# Fitting a helical minibinder to a Lentisphaerota carrier domain

A protein surface that mixes oily and charged groups poses a chemical problem: a binder must cover the hydrophobic side chains without stranding their polar neighbours away from water. The site on this target, a carrier domain-containing protein from Lentisphaerota, set methionine, isoleucine and phenylalanine beside glutamates and exposed backbone. All structures and binding effects were predicted in silico, not measured.

Target sequence: MAAKNVPRIIKIIKDLSKNKTVGIDTKLLDSGVIDSLMTMKLIEMLEKEFSVSIPNEEFTHFNFNTIKAMSELVDRLNIKGSKKK

Starting binder, 76 residues: MSEEEFVRRWLRRIDRAYRLFARKLRYELRREGAGEEEEEGGEEELRRAIERLREGLRMLARFFDDLLKAYRRLRQ

Folding the sequences together gives this model.
């Protein structure tokens, strides 16, 4: 399940960043690949792609700084039953 | 979905987050009046909780600033 998230998140990041090269450990926020407005769009795209609702307390630098952290966040939200609104 | 709808949606989302934060902060401040729990790991745990809240506020503040800029552009 977690392995399926990474390619889908990579595609989202490439769409937002105009196809910049990224890996699962690329520091997206620290490097400026993703800025603040793009992060808000990213959150909505993740919610739509994975059918989850990301609570505001998950809006942390750690959760969105890498693709790996985002994949783990999506997995946690799906396990907690946040699949439907 | 229009840029205006996006900005409004996120301003509402940020407002709700700040209200929740304010309630948690007031709760924590009321607890401090006792004065007798200060030395047992409880102070360290409170310090870590405050640091996590500060991190979240920094991200939300950045969101708010960028949304205000976008909102002003829409109005001009």
């Amino acid at each position: 399940m977690a392995a399926k998230n990474v390619p889908r998140i990579i595609k989202i990041i490439k769409d937002l960043s105009k196809n910049k090269t990224v890996g699962i450990d690329t520091k997206l926020l620290d490097s400026g690949v993703i800025d603040s407005l793009m992060t808000m769009k990213l959150i909505e795209m993740l919610e739509k792609e994975f059918s989850v609702s990301i609570p505001n307390e998950e809006f942390t630098h750690f959760n969105f700084n890498t693709i790996k952290a985002m994949s783990e966040l999506v997995d946690r939200l799906n396990i907690k039953g946040s699949k439907k609104k | 979905m229009s840029e205006e709808e996006f900005v409004r949606r996120w301003l509402r989302r940020i407002d709700r987050a700040y209200r929740l934060f304010a309630r948690k902060l007031r709760y924590e401040l009321r607890r401090e009046g006792a004065g007798e729990e200060e030395e047992e790991g409880g102070e360290e745990e409170l310090r870590r909780a405050i640091e996590r809240l500060r991190e979240g506020l920094r991200m939300l503040a950045r969101f708010f600033d960028d949304l205000l800029k976008a909102y002003r552009r829409l109005r001009q």

The binder met the target with two helices. Each design introduced mutations into the parent sequence, meaning the best binder up to that point.

## Design 1

The binder with p.Gly56Arg and p.Phe63Tyr was predicted to underperform the parent sequence. On helix 2, binder Phe63 had rested against target Ser36, Thr39, Met40 and Ile43. Tyrosine reached target Phe59 but lost Ile43 and a backbone hydrogen bond to Ser36. Binder Arg56 leaned on target Glu57, whereas glycine had only grazed Phe59. The tyrosine hydroxyl may have suited this largely oily patch poorly, but neither mutation was tested alone.

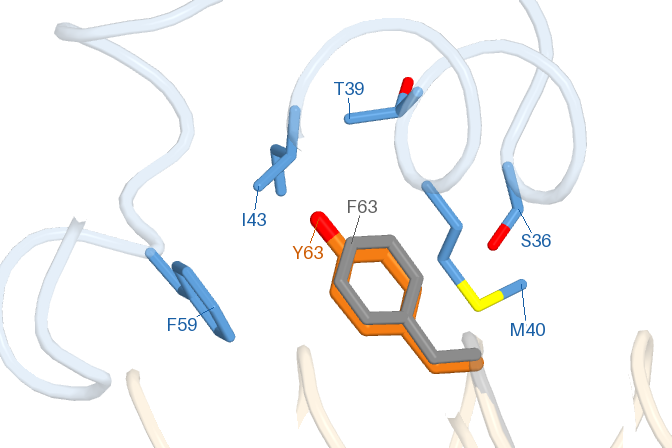
Binder p.Phe63Tyr, with the old side chain gray, the new one orange, and target Ser36, Thr39, Met40, Ile43 and Phe59 blue. These views use one predicted model apiece and draw its polar contacts as dashes; the text goes by what most predictions agree on, which may be fewer bonds.

## Design 2

With p.Phe63Leu, the prediction was for a poorer binder than the parent sequence. Leucine still touched target Ser36, Thr39 and Met40, but gave up Ile43 and the backbone hydrogen bond to Ser36. Hydrophobicity alone seemed insufficient without the reach of a ring.

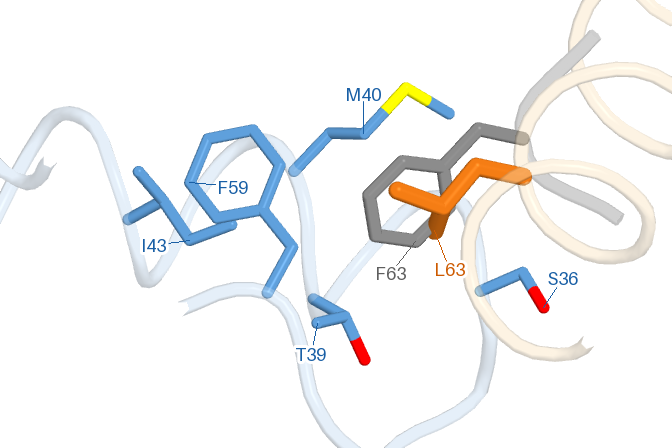
Binder p.Phe63Leu beside target Ser36, Thr39, Met40, Ile43 and Phe59.

## Design 3

In silico, the affinity of the p.Leu20Ala and p.Phe63Trp variant improved over the parent sequence. Binder Trp63 lacked the backbone hydrogen bond, yet retained all of phenylalanine's packing partners, including target Ile43, and added Phe59. On helix 1, binder Ala20 brushed target Asn56, where leucine had made no lasting contact. Broader coverage by the indole ring was a plausible cause, though not an isolated one. Both mutations were carried forward.

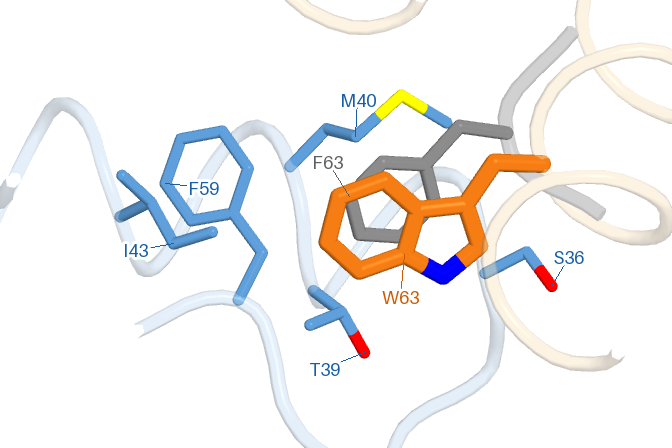
Binder p.Phe63Trp beside target Ser36, Thr39, Met40, Ile43 and Phe59.

## Design 4

The binder with p.Phe21Gln was predicted to outbind the parent sequence. On helix 1, phenylalanine had only skimmed target Asn56, Phe59 and Thr60. Glutamine hydrogen-bonded to the backbone of target Asn56 and Phe59, although binder Trp63 lost its Phe59 contact. An amide both donates and accepts hydrogen bonds, which probably suited this exposed backbone. The mutation was kept.

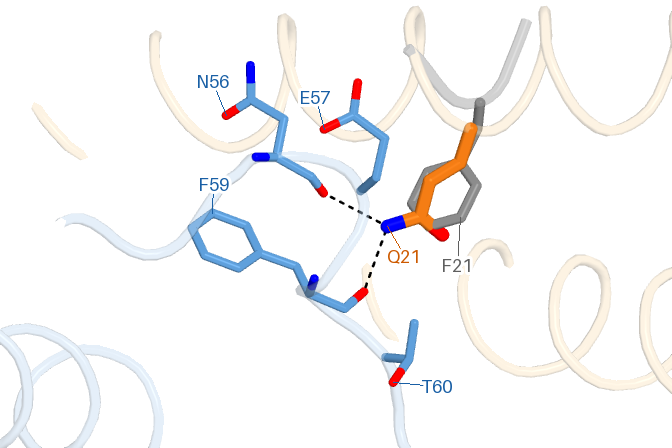
Binder p.Phe21Gln near target Asn56, Glu57, Phe59 and Thr60.

## Design 5

Introducing p.Phe6Met and p.Arg62Lys gave a binder expected to be weaker than the parent sequence. On helix 1, binder Met6 kept phenylalanine's contacts with target Met40 and Lys41 but traded Glu44 for Leu37. Binder Lys62 lost arginine's faint touch on target Ser36, and binder Gln21 lost its bond to target Phe59. Replacing a rigid ring with a flexible chain may have contributed.

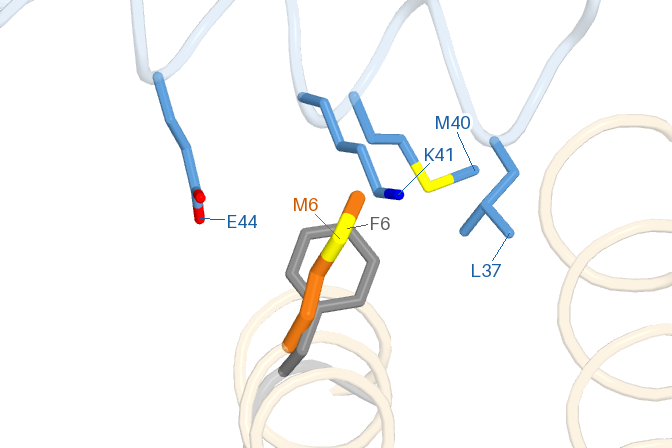
Binder p.Phe6Met beside target Leu37, Met40, Lys41 and Glu44.

## Design 6

The computed affinity of the p.Phe6Trp variant rose above that of the parent sequence. Tryptophan preserved the packing against target Met40, Lys41 and Glu44 and added a hydrogen bond to Glu44. Indole offers both a broad face and an NH donor, an apparent match for this border between oily and acidic surface. The mutation was retained.

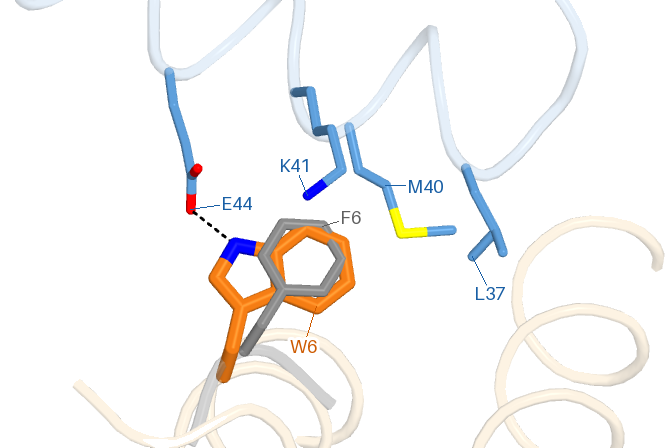
Binder p.Phe6Trp beside target Leu37, Met40, Lys41 and Glu44.

## Design 7

The binder with p.Ala17Asp, p.Glu55Arg and p.Met59Leu was predicted to fall far short of the parent sequence. Previously, binder Ala17 had nestled against target Asn56 and Phe59, binder Glu55 had hydrogen-bonded to target His61, and binder Met59 had covered target Thr60 and His61. The variant could not be placed reliably, leaving its contacts unknown. Burying aspartate's charge beside an aromatic ring was one possible cost.

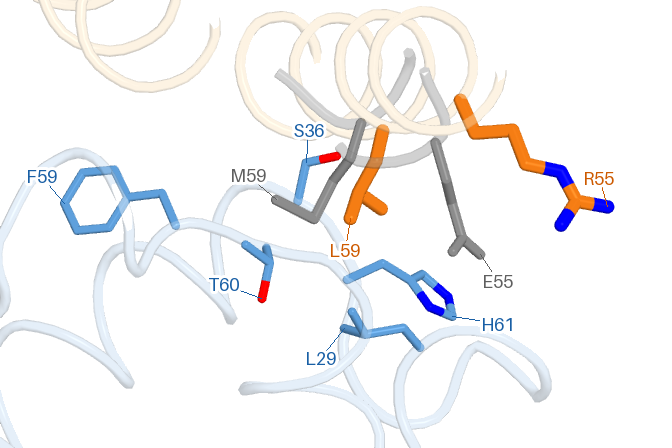
Binder p.Met59Leu and p.Glu55Arg, overlaid on the parent's pose, near target Phe59, Thr60 and His61.

## Design 8

With p.Glu55Arg and p.Gly56Ser, the prediction was for a better binder than the parent sequence. Binder Arg55 stayed against target His61 without glutamate's hydrogen bond. Where glycine had lacked a stable contact, binder Ser56 met target Thr60 and bonded to the His61 backbone. On helix 1, binder Gln21 switched from the backbone of target Asn56 and Phe59 to that of Glu57, joined by binder Lys24. Serine's small hydroxyl may have helped seat this end, although the effects were not separated. Both mutations were kept.

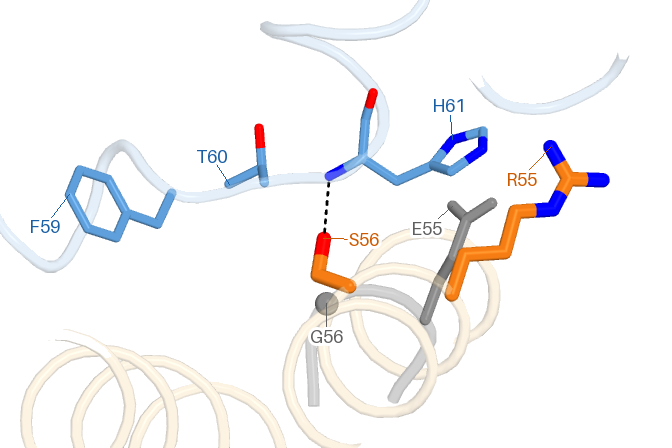
Binder p.Glu55Arg and p.Gly56Ser near target Phe59, Thr60 and His61.

## Design 9

In silico, the p.Leu67Glu variant's affinity declined steeply relative to the parent sequence. On helix 2, leucine had lain against target Leu37 and Met40; with glutamate, no trustworthy complex emerged. A carboxylate is costly to strip of water, and these hydrophobic partners presumably offered nothing in return.

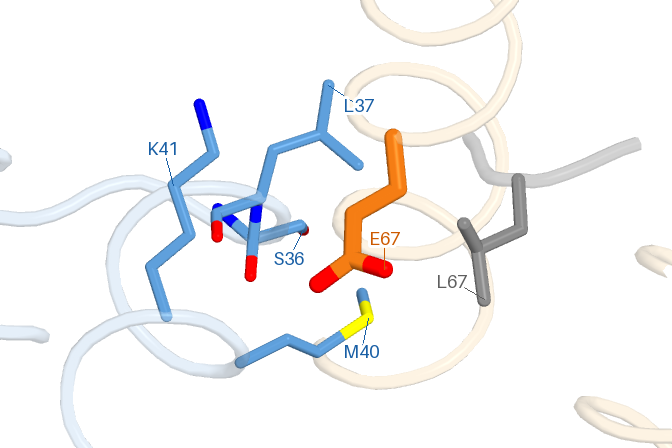
Binder p.Leu67Glu, overlaid on the parent's pose, near target Ser36, Leu37, Met40 and Lys41.

## Design 10

The binder with p.Arg13Phe and p.Leu67Lys was predicted to underperform the parent sequence by a wide margin. Binder Arg13 had formed a salt bridge with target Glu47, bonded to the Ile54 backbone and rested on Phe59. Phenylalanine could supply neither polar interaction, while lysine put charge where leucine had covered target Leu37 and Met40. Either could have been damaging, and the binding mode was unresolved.

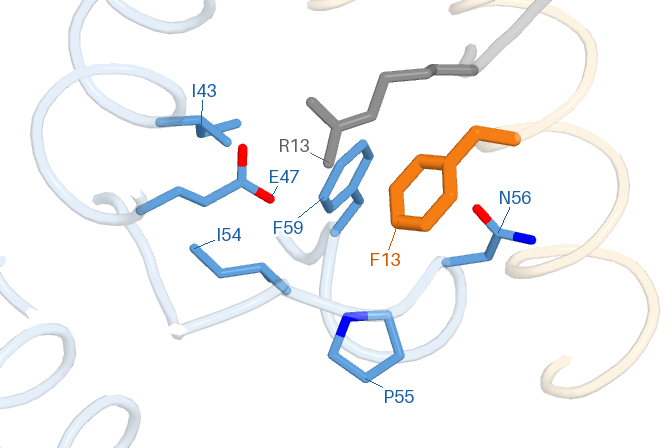
Binder p.Arg13Phe, overlaid on the parent's pose, near target Ile43, Glu47, Ile54 and Phe59.

## Design 11

Combining p.Arg55Ala and p.Leu67Glu gave a binder expected to be much weaker than the parent sequence. Alanine removed the side chain that had touched target His61, and no dependable geometry was found. Glutamate at binder position 67 had already caused a large drop alone, so this said little about alanine.

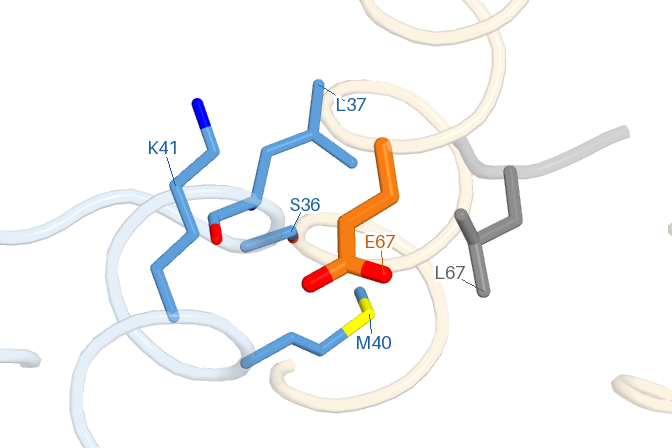
Binder p.Leu67Glu, superimposed on the parent's pose, beside target Ser36, Leu37, Met40 and Lys41.

## Design 12

The modelled affinity of the p.Arg13Ile and p.Ile14Trp variant fell far below that of the parent sequence. Isoleucine could not reproduce arginine's bonds to target Glu47 and Ile54, and tryptophan may have crowded the space where binder Ile14 had met target Met40. With the variant's placement uncertain, both explanations remained tentative.

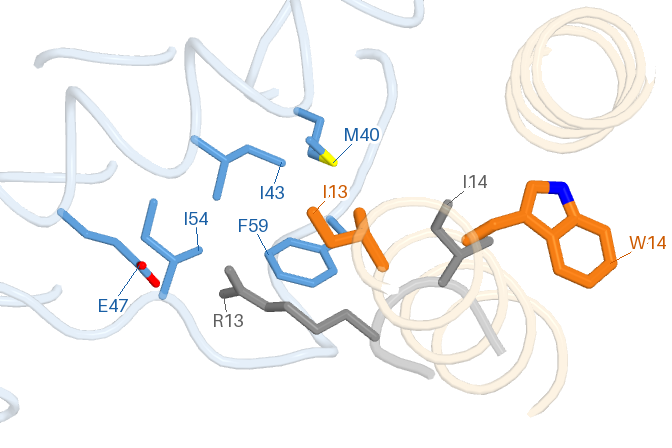
Binder p.Arg13Ile and p.Ile14Trp near target Met40, Ile43, Glu47, Ile54 and Phe59.

## Design 13

The binder with p.Met59Gln and p.Leu67His was predicted to trail the parent sequence badly. Both mutations made helix 2 more polar, where methionine had covered target Thr60 and His61 and leucine had covered Leu37 and Met40. No convincing arrangement emerged. The result fitted a need for hydrophobicity at binder position 67, although glutamine may also have hurt.

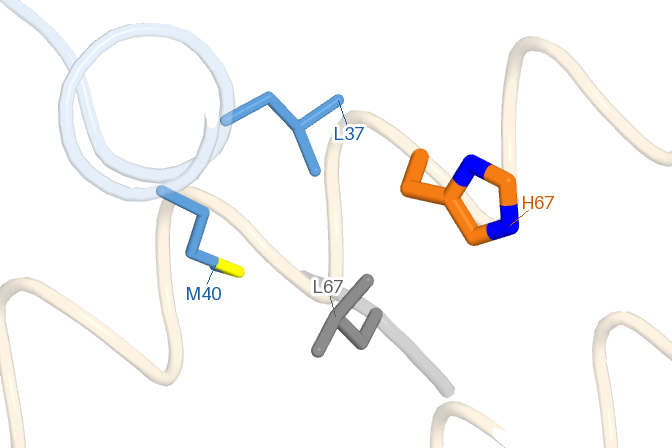
Binder p.Leu67His, overlaid on the parent's pose, near target Leu37 and Met40.

## Design 14

With p.Arg9Ala and p.Leu60Tyr, the prediction was for a poorer binder than the parent sequence. Alanine erased a salt bridge to target Glu44, while tyrosine bonded to the backbone of target Phe59, a residue leucine had scarcely reached. Binder Arg16 and Asp66 gained contacts with target Asn56 and Leu37, respectively, but binder Arg13, Ile14 and Ser56 lost theirs with target Ile54, Met40 and Thr60. The gains apparently did not repay the losses.

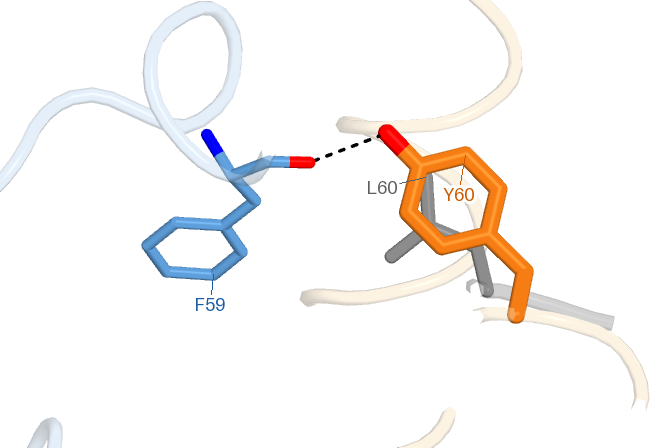
Binder p.Leu60Tyr beside target Phe59.

## Design 15

In silico, the affinity of the p.Ile14Val, p.Gly33Ala and p.Asp65Ala variant improved over the parent sequence. The shorter valine gave up isoleucine's contact with target Met40, and the other positions had no persistent target contact before or after. The contacts therefore did not explain the gain, though alanine's preference for helices might have steadied the fold. All three mutations were carried forward.

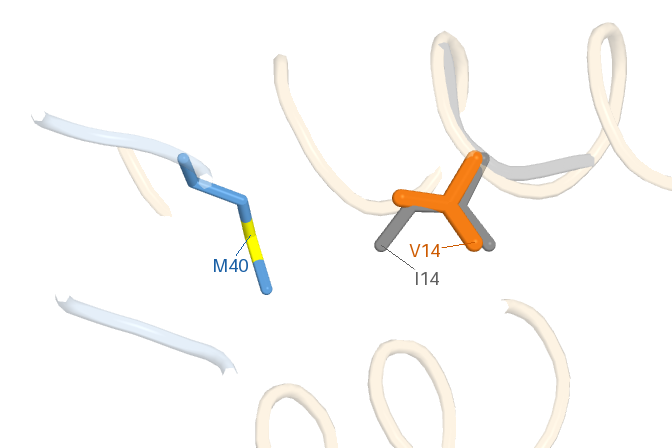
Binder p.Ile14Val beside target Met40.

## Design 16

The binder with p.Arg62Lys roughly matched the parent sequence in predicted affinity and was not adopted. Either side chain only grazed target Ser36, and binder Lys24 lost its bond to target Glu57 without evident cost. This suggested that p.Phe6Met had been the more harmful mutation in design 5, albeit in a different background.

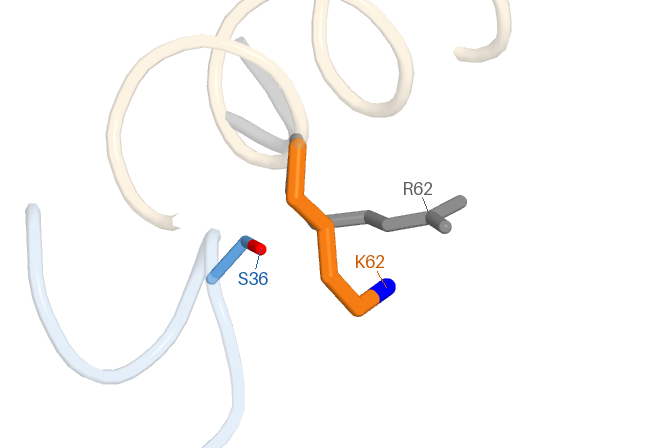
Binder p.Arg62Lys beside target Ser36.

## Design 17

Introducing p.Ala17Val and p.Leu53Ile gave a binder expected to be weaker than the parent sequence. Valine kept alanine's contacts with target Asn56 and Phe59, and binder position 53 stayed unengaged. However, binder Gln21 and Lys24 both lost their bonds to the target Glu57 backbone. The branched valine may have nudged helix 1 away from these partners.

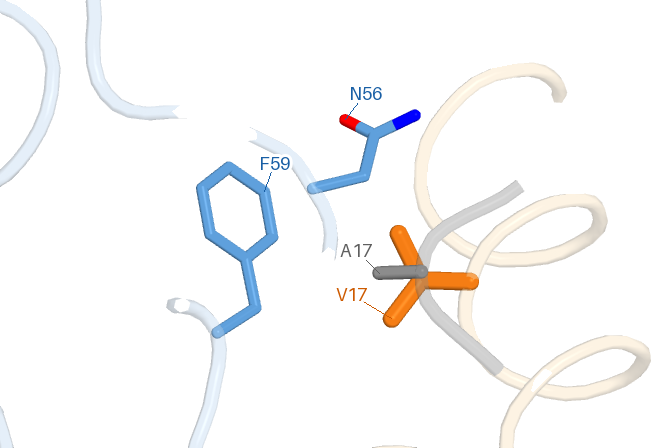
Binder p.Ala17Val beside target Asn56 and Phe59.

## Design 18

The computed affinity of the p.Ala17Val, p.Lys24Met and p.Leu68Glu variant declined relative to the parent sequence. Valine again met target Asn56 and Phe59, while methionine replaced lysine's hydrogen bond to target Glu57 with a glancing contact. Binder Gln21 shifted from target Glu57 back to the Asn56 and Phe59 backbone, and binder position 68 remained outside the interface. Valine was again a suspect, but was never tested alone.

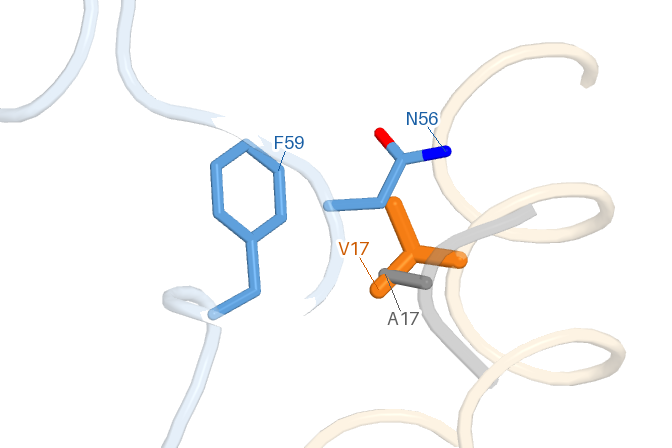
Binder p.Ala17Val with target Asn56 and Phe59.

## What this target wanted from a binder

Design 15 was the best overall, with a confidently modelled interface and far better predicted binding than the start. It carried p.Phe6Trp, p.Ile14Val, p.Leu20Ala, p.Phe21Gln, p.Gly33Ala, p.Glu55Arg, p.Gly56Ser, p.Phe63Trp and p.Asp65Ala.

Final sequence: MSEEEWVRRWLRRVDRAYRAQARKLRYELRREAAGEEEEEGGEEELRRAIERLRRSLRMLARWFADLLKAYRRLRQ

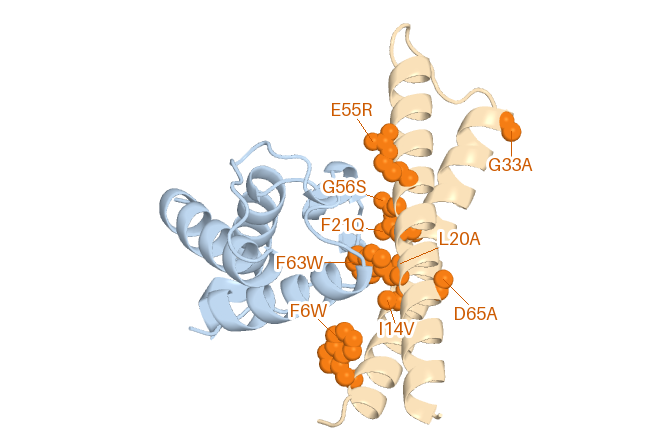
The whole final complex, with the target pale blue, the binder pale orange and side chains that differ from the start as orange spheres.

The predictions favored a hydrophobic centre around target Met40, built from binder Trp6, Trp10, Trp63 and Leu67. The preferred designs had a large ring reaching target Ile43 from binder position 63, and an aromatic hydrogen-bond donor facing target Glu44 from binder position 6. Around this centre, they retained salt bridges from binder Arg9 and Arg13 to target Glu44 and Glu47, and a hydrogen bond from binder Asp66 to target Ser36. Binder Trp10 and Asp66 were never varied, so their roles rested on contacts alone.

Along target Asn56 to His61, the predictions favored polar side chains able to bond to backbone, namely binder Gln21, Lys24 and Ser56, with packing from a small Ala17 and the longer Arg55 and Met59.

The clearest thing to avoid was charge or polarity at binder position 67, followed by shrinking position 63 to leucine. Removing binder Arg9 or Arg13, or enlarging Ala17, also accompanied weaker predicted binding, though only ever alongside other mutations.